# Mutants of a nanobody modelled against a Defluviitalea DUF2508 protein

The starting design was a 124-residue nanobody (VHH), modelled against helices of a DUF2508 family protein from Defluviitalea. The target sequence may represent one domain of that protein.

Target: MDLRTQWSSQYVHLDDQCLLSEIDKVKKDVESTQKWIEELENKKDSVEYLHKKMAKLAFGFAREKHQILSQEAHRRGLIS

Starting design: QVQLQESGGGLVQAGGSLRLSCAASGRTSSIYVMGWFRQAPGKEREFVAAVMWSDGRAYYADSVKGRFTISRDNAKNTVFLQMNSLKPEDTAVYYCAGLYRVSSGGTESPVGYWGKGTQVTVSS

In silico complex, binder last:
């Protein structure tokens, strides 16, 4: 199932405050996972570097979720 | 202490199935992503599958798509790998991997963990 389609159908039912709270939470996840990728890059010569693959997946997941939530908030006129 | 304990490995004929489990203990409220890697003799450890802990979204290496399924049970802090249609090239040590988000002073940092591995051998 396409993640965008699943998230879009869920988020149209959140009230405005819940939607904005979720956007803030996911924005922090995007920032955290981006930082994690950078930190793990410094471990290239160890098995710990391999965790970077999972951090990249987490970053992509959070970023797509943030985009979908922000699109709904923009549609409601809550953000520009 | 964080521990990742794999189980379910063994010897199986080509075309057969195995189900691997990995039970996590310690810092389990900090789990962000769980997954599986594998390492065949003489090769580098490679990604197999991962699952996002919060909502169960799964990701797969191309070589296992359609044959392997990753899932999790949040209540038991356990991640699973159902391996179907096994091939001799799937022979490897399979490692549970965990990426945890650990908070300190308001900053979240990644901490990665590995299990000790479980052998999967697929005979022709």
């Amino acid at each position: 199932m396409d993640l965008r389609t699943q998230w879009s159908s869920q988020y149209v039912h959140l009230d405005d405050q819940c939607l904005l709270s979720e956007i803030d939470k996911v924005k922090k996840d995007v920032e955290s996972t981006q930082k994690w990728i950078e930190e793990l890059e410094n471990k290239k010569d160890s098995v710990e570097y391999l965790h970077k693959k999972m951090a990249k997946l987490a970053f992509g997941f959070a970023r797509e979720k943030h985009q979908i939530l922000s699109q709904e908030a923009h549609r409601r006129g809550l953000i520009s | 202490q964080v521990q990742l304990q794999e189980s379910g490995g063994g010897l199986v004929q080509a075309g057969g199935s195995l189900r691997l489990s990995c039970a996590a203990s310690g810092r389990t409220s900090s789990i962000y992503v769980m997954g599986w890697f594998r390492q065949a003799p003489g090769k580098e450890r490679e990604f197999v599958a991962a699952v996002m802990w919060s909502d169960g979204r799964a990701y797969y290496a191309d070589s296992v798509k359609g044959r392997f399924t990753i899932s999790r049970d949040n209540a038991k802090n356990t991640v699973f790998l159902q391996m179907n249609s096994l091939k001799p090239e799937d022979t490897a040590v399979y490692y549970c991997a965990g990426l945890y988000r650990v908070s300190s002073g308001g900053t979240e940092s990644p901490v990665g963990y590995w299990g000790k591995g479980t052998q999967v051998t697929v005979s022709s």

All structures and outcomes were computed, and no binding was measured. Numbering is sequential along each chain, not by an antibody scheme. Changes always refer to the binder.

The binder's framework residues F37, R45, F47 and W114 covered a target stretch from V47 to L57. In CDR1, Y32 lay against target T33, W36 and A58, and V33 against target M54. CDR2 gathered around target L57 and F61. In CDR3, L99, R101 and P110 met target W36, and R101 formed a salt bridge with target D29. This was the first working design, and each mutant was built from and compared with the working design of the time.

## 1. D55Q and G112S

The outcome of D55Q and G112S was no real change in predicted binding. In CDR2, Q55 rested on target F61 as the aspartate had, suggesting that this contact did not need a charge. In CDR3, G112 had only grazed target E48 and H51, whereas serine packed against H51 without evident benefit. Neither change was kept.

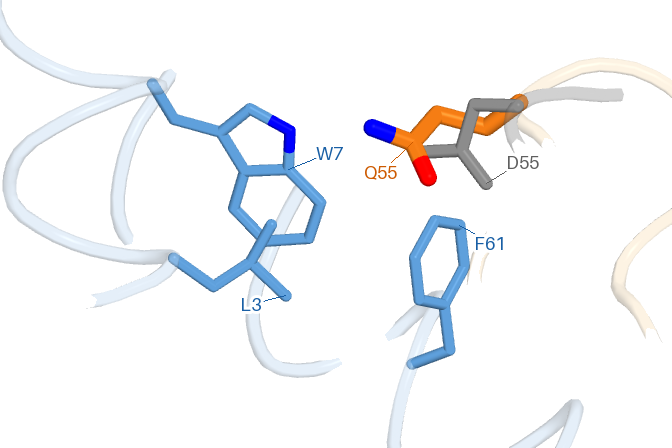
D55Q beside target L3, W7 and F61, with the old side chain in gray, the new one in orange and target residues in blue. Throughout, dashed lines are the polar contacts of just the one model drawn; some don't hold up in repeat predictions, and the text doesn't count them.

## 2. A97R, G98N and P110L

Swapped into the working design, the CDR3 changes A97R, G98N and P110L severely impaired predicted binding. A97 had sat against target M54, G98 near target H51 and M54, and P110 on target W36. The mutant could not be placed reliably. A long, charged arginine may have fitted poorly in the space of an alanine, but its effect was not isolated.

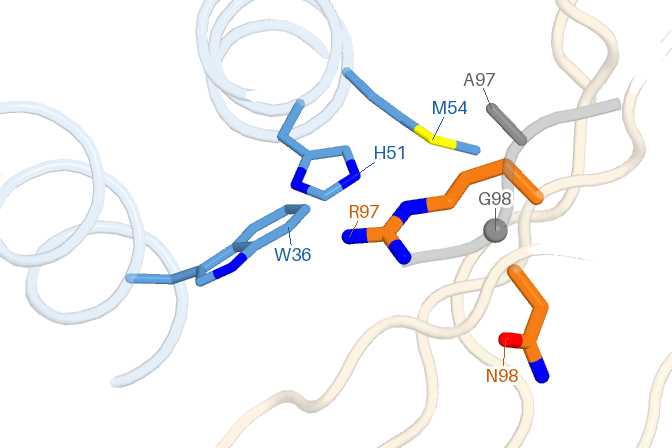
A97R and G98N with target W36, H51 and M54.

## 3. Y59R, L99N and Y113L

With Y59R, L99N and Y113L, the binder was predicted to bind less readily. In CDR2, R59 traded the tyrosine's contact with target L57 for packing on F61 and a salt bridge to E64. In CDR3, the polar N99 retained target W36 but lost M54 and A55, while L113 preserved the backbone hydrogen bond to target H51.

Binder R57 gained target W7, but binder Y32, M52 and D55 each gave up packing. The lost nonpolar contact probably outweighed the new salt bridge.

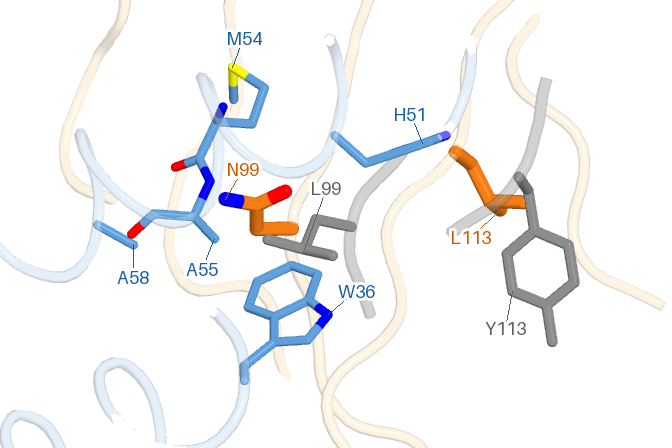
L99N and Y113L with target W36, H51, M54, A55 and A58.

## 4. Y59N, P110T and Y113M

The mutant carrying Y59N, P110T and Y113M was modelled as far looser than the working design, and its position was uncertain. The changes removed the CDR2 ring on target L57 and the CDR3 proline on target W36, both plausible losses of nonpolar contact. Y113 had bonded to target H51 through its backbone, which methionine could in principle also do.

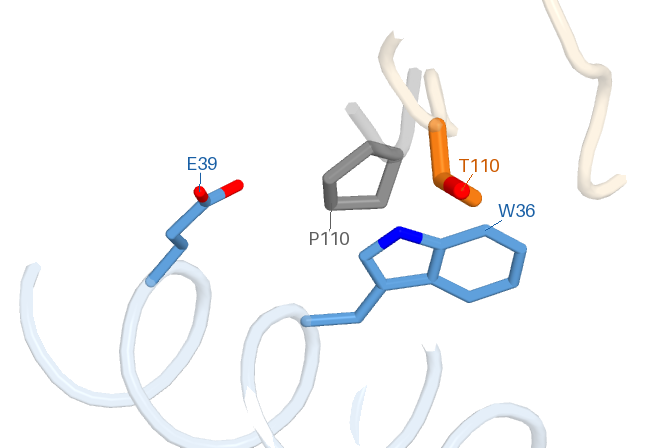
P110T with target W36 and E39, the mutant laid onto the earlier design's pose.

## 5. Y32Q and D55N

Swapping in Y32Q and D55N gave a much weaker predicted binder, with no dependable complex. The CDR1 tyrosine had spanned target T33, W36 and A58, and a flexible, polar glutamine offered no comparable flat surface. Since the mutant with D55Q had tolerated an amide beside target F61, loss of the ring was the likelier cause.

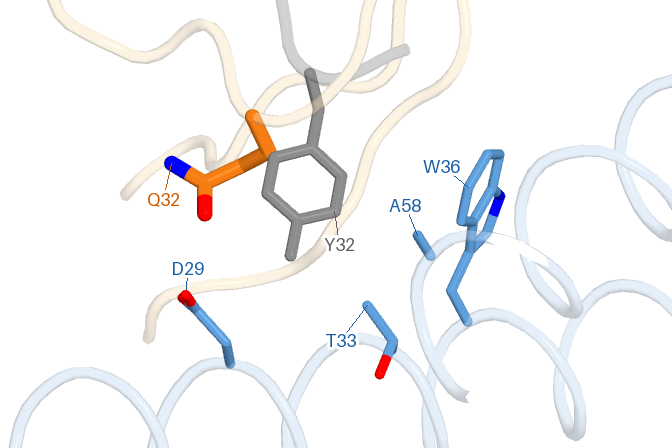
Y32Q with target D29, T33, W36 and A58.

## 6. L99W, R101V and G112H

Predicted affinity for the L99W, R101V and G112H mutant fell steeply, and no reliable arrangement emerged. Tryptophan may have been too large for the leucine's place among target W36, M54 and A55. Valine could not reproduce the arginine's salt bridge to target D29, and histidine added bulk near target E48 and H51. Any of these CDR3 changes could have contributed.

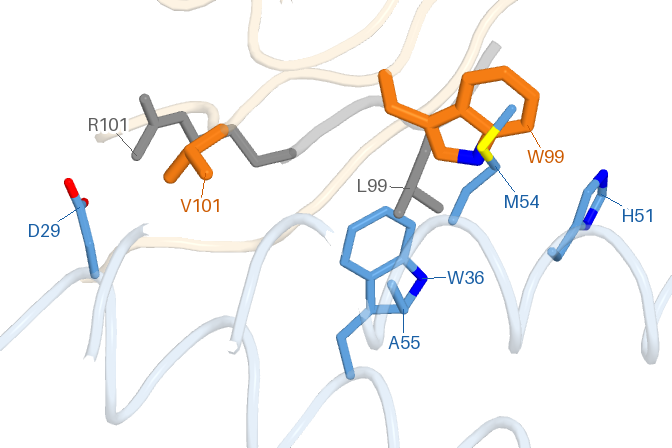
L99W and R101V with target D29, W36, H51, M54 and A55.

## 7. Y32S and G98E

The outcome of Y32S and G98E was a large predicted loss of binding, with the binder's placement unresolved. Serine was probably too small to replace the CDR1 ring against target T33, W36 and A58. Glutamate also brought a charge into CDR3 near the nonpolar target M54, where burial could be costly.

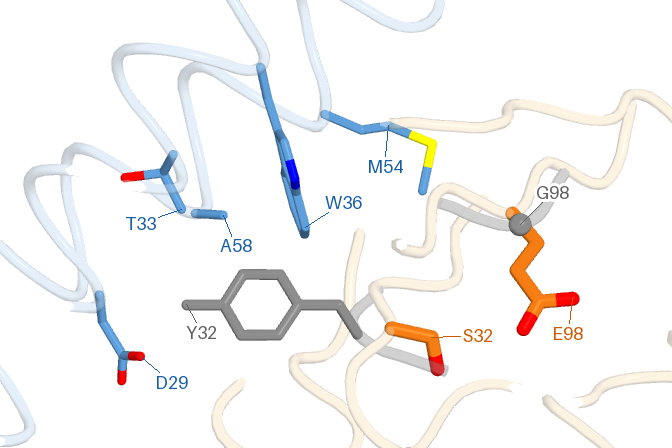
Y32S and G98E with target D29, T33, W36, M54 and A58.

## 8. P110D and G112T

Introduced into the working design, P110D and G112T sharply reduced predicted binding and left no credible pose. Aspartate put a carboxylate where the CDR3 proline had lain on target W36, probably a poor match for the indole face. Threonine added a branched side chain near target E48 and H51, with an effect that could not be separated.

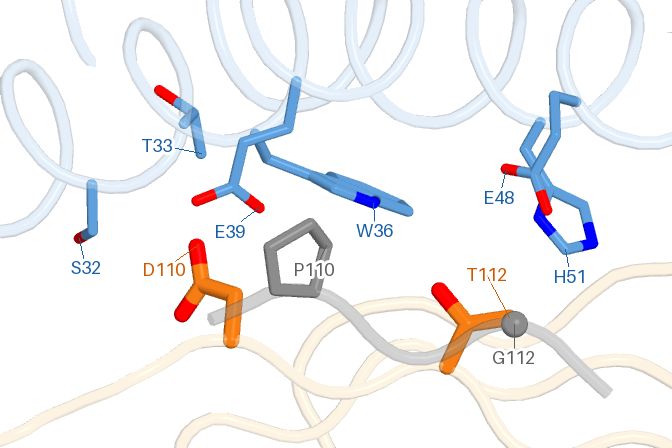
P110D and G112T with target S32, T33, W36, E39, E48 and H51.

## 9. Y59I and P110L

With Y59I and P110L, the binder was expected to bind far less readily, and it could not be positioned with confidence. Both replacements were hydrophobic, yet each removed a ring: from target L57 for CDR2, and from target W36 for CDR3. Nonpolar character alone was apparently insufficient at one or both positions.

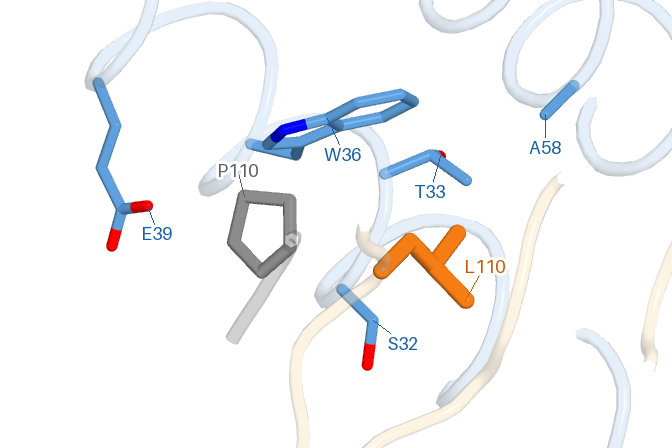
P110L with target S32, T33, W36, E39 and A58.

## 10. V33Y and R101G

The V33Y and R101G mutant was computed to be much looser than the working design, without a well-defined complex. Tyrosine may have crowded target M54, which the compact CDR1 valine had touched. Glycine removed the CDR3 side chain that had paired with target D29 and lain against W36.

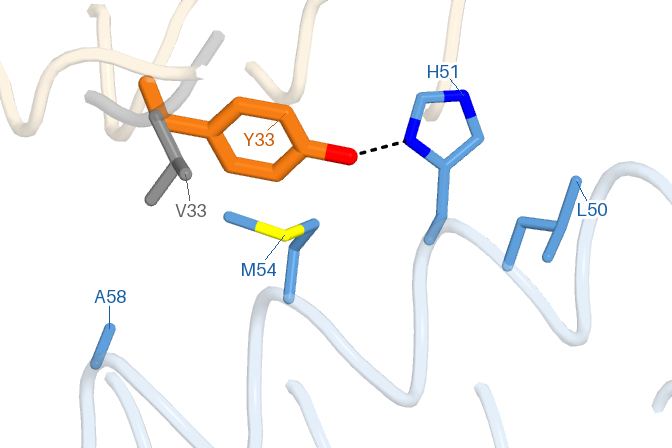
V33Y with target L50, H51, M54 and A58.

## 11. G98T and L99I

Swapping in G98T and L99I produced a far weaker predicted binder whose contacts could not be assigned. Both new CDR3 residues branched next to the backbone. This may have disturbed the loop near target H51 and M54, or spoiled the fit that leucine had made with target W36, M54 and A55.

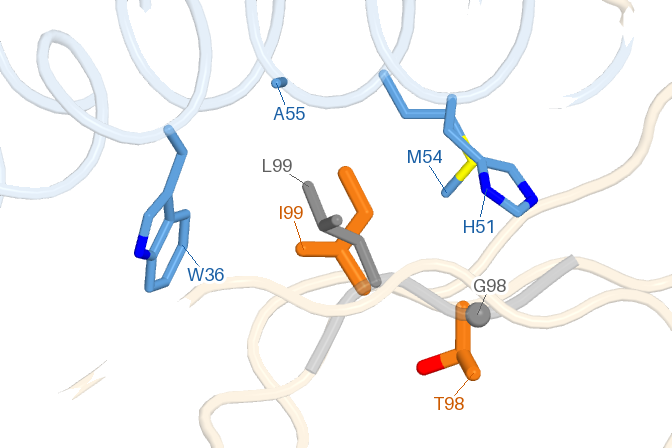
L99I and G98T with target W36, H51, M54 and A55.

## 12. Y32F and S54R

Predicted affinity for the Y32F and S54R mutant went up. In CDR1, F32 retained the ring and its packing on target T33 and A58, exchanging target W36 for D29. In CDR2, S54 had only brushed target F61, whereas R54 formed a salt bridge with target E22, albeit close to the like charges of target K25 and K65.

Binder D55 also gained a salt bridge to target K65, while binder R101 left target W36. The new charge pairs offered a plausible explanation, though neither change was tested alone. Both were carried forward.

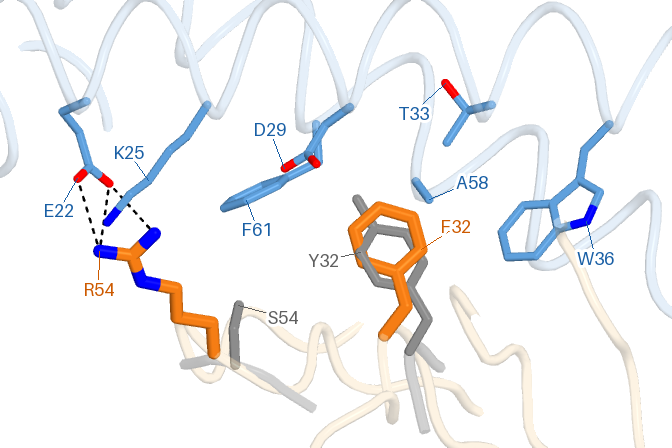
Y32F and S54R with target E22, K25, D29, T33, W36, A58 and F61.

## 13. D55E and E108Q

The outcome of D55E and E108Q was a gain in predicted binding. In CDR2, the longer E55 kept the packing on target F61 and the salt bridge to K65. In CDR3, E108 had made no steady contact, while Q108 lightly touched target K28 and S32. Removing a negative charge near target D29 may have helped.

Binder R101 gained packing on target D29, and P110 on target S32 and T33. Binder A50 and L99 lost target M54, and L99 also lost target H51, so the contacts did not clearly explain the gain. Both changes entered the working design.

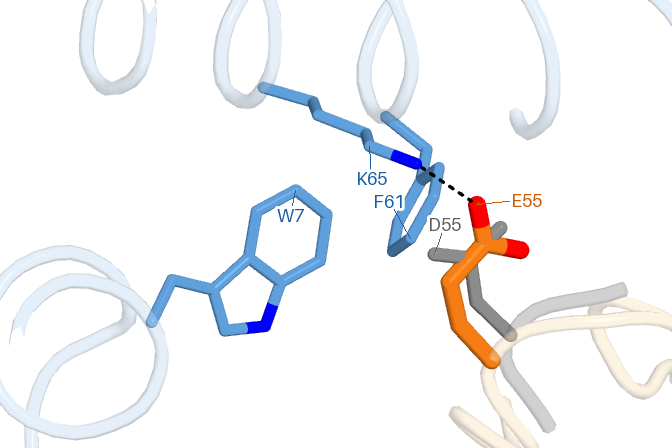
D55E with target W7, F61 and K65.

## 14. V33I, E55D and P110A

Placed in the working design, V33I, E55D and P110A greatly impaired predicted binding, and the pose became uncertain. Aspartate at binder position 55 had already paired with target K65 in an earlier design, making it a less likely cause. Isoleucine may have crowded target M54, or alanine may have covered too little of target S32, T33 and W36.

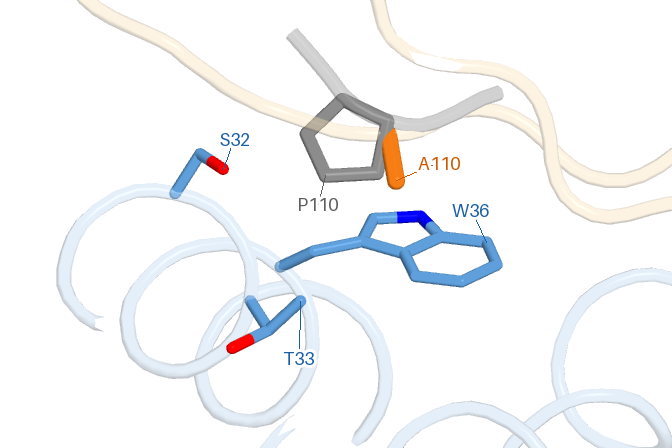
P110A with target S32, T33 and W36, the mutant laid onto the earlier design's pose.

## 15. S29F, S109T and P110F

With S29F, S109T and P110F, the binder was predicted to bind more readily. Position 29 in CDR1 made no steady contact before or after, and T109 in CDR3 came only into light contact with target W36. F110 kept the proline's packing on target S32, T33 and W36 and added a backbone hydrogen bond to W36. A broad aromatic ring may have suited this patch better than the nonaromatic replacements, although P110F was not isolated.

Binder V33, A50 and L99 gained packing on target A58, M54 and A55, respectively, while binder M52 lost packing on target L57 and R101 on target D29. All three changes were retained.

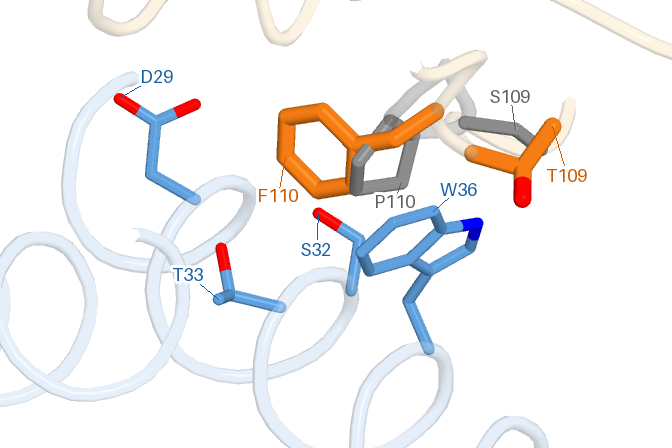
P110F and S109T with target D29, S32, T33 and W36.

## 16. E55P and Q108P

The E55P and Q108P mutant was predicted to be far looser than the working design and had no trustworthy placement. By this stage, binder E55 lay on target W7 and F61 and paired with K65, while binder Q108 hydrogen-bonded to target D29 and S32. Proline could supply neither polar side chain and may also have distorted CDR2 and CDR3.

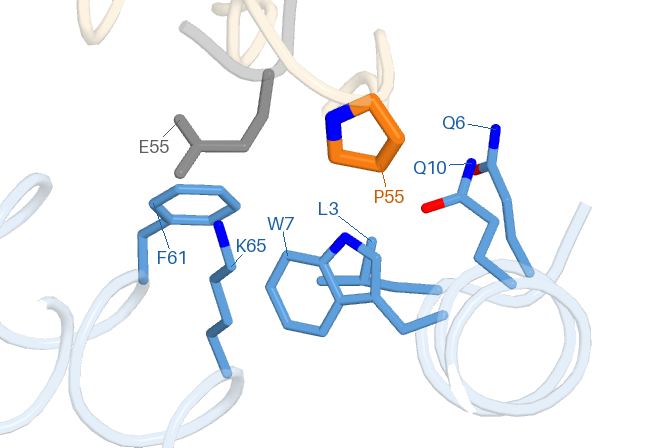
E55P with target L3, Q6, W7, Q10, F61 and K65.

## 17. A97S and G98M

Swapping in A97S and G98M left predicted binding about the same. In CDR3, S97 kept the packing on target M54 and added a hydrogen bond to target H51, which binder L99 now also touched. M98 only skimmed target H51 and M54, as glycine had, so position 98 could evidently accept a larger residue. The added contacts brought no clear benefit, and neither change was adopted.

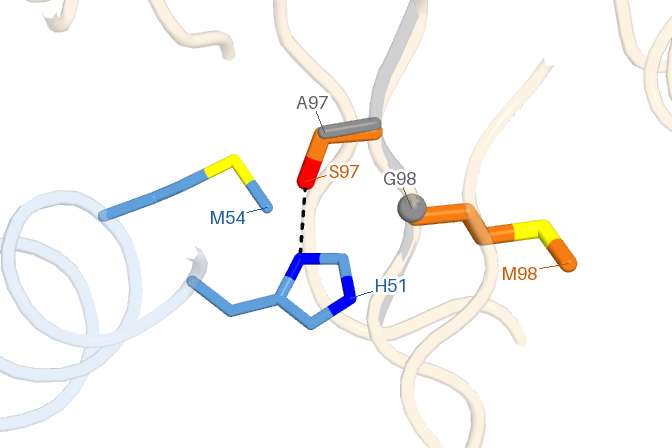
A97S and G98M with target H51 and M54.

## 18. Q108D and V111E

Predicted affinity for the Q108D and V111E mutant went down. The CDR3 glutamine had bonded to target D29 and S32 and packed on S32, whereas D108 made only a backbone hydrogen bond to S32. E111 grazed target W36, where valine had made no steady contact.

Binder F47 and L99 gained some packing, and binder V33 lost target A58. The shorter reach of aspartate and the added negative charge near target D29 were plausible causes of the decline.

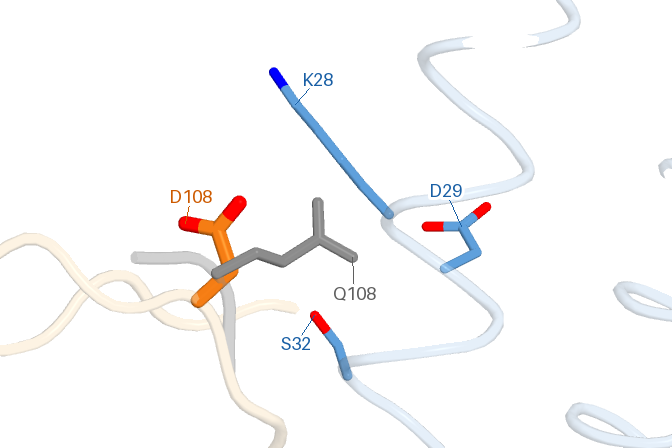
Q108D with target K28, D29 and S32.

## 19. R57N and Q108N

The outcome of R57N and Q108N was a large loss of predicted binding. In CDR2, N57 still packed on target L3 and F61. In CDR3, N108 made only a backbone hydrogen bond to target S32, like the aspartate before it, suggesting that length mattered even without a charge.

Binder F37 gained target K53, V33 and E55 lost target A58 and W7, respectively, and binder R54 no longer lay close to target K25. These shifts did not fully explain the size of the loss, and the working design stood.

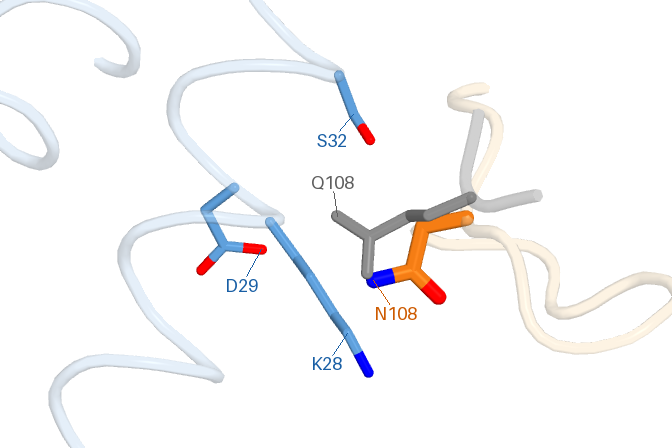
Q108N with target K28, D29 and S32.

## The final design

The best design was mutant 15, which carried S29F, Y32F, S54R, D55E, E108Q, S109T and P110F. Its predicted binding was far better than that of the starting design, and its interface was modelled with confidence.

Final design: QVQLQESGGGLVQAGGSLRLSCAASGRTFSIFVMGWFRQAPGKEREFVAAVMWREGRAYYADSVKGRFTISRDNAKNTVFLQMNSLKPEDTAVYYCAGLYRVSSGGTQTFVGYWGKGTQVTVSS

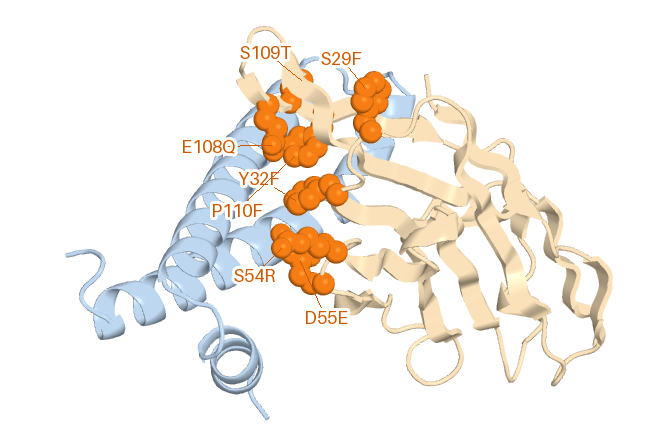
The whole final complex, with the target in pale blue, the binder in pale orange and side chains that differ from the start as orange spheres.

## What the target wants from a binder

The predictions favored a closely fitted nonpolar center. Aromatic rings at binder positions 32 and 110 covered the target surface around T33, with F32 extending to A58 and F110 to W36. Binder L99 fitted against target W36 and A55, compact residues at binder positions 33, 50 and 97 met target M54, and binder Y59 covered target L57. The framework contacts, including W114 on target V47, L50 and H51, were never varied.

Around this center, the favored designs carried long polar side chains. Binder R54, E55 and R101 paired with target E22, K65 and D29, respectively. Binder Q108 reached target D29 and S32, and binder R57 lay on target L3 and F61.

The predictions disfavored mutants with small or polar residues at binder position 32, nonaromatic replacements for P110, or substitutions at positions 33, 59, 99 or 101. They also disfavored those with a shorter side chain at 108 or prolines at 55 and 108. An extra hydrogen bond or salt bridge did not by itself ensure a predicted gain. Because every mutant combined changes, these preferences remain inferences about individual positions.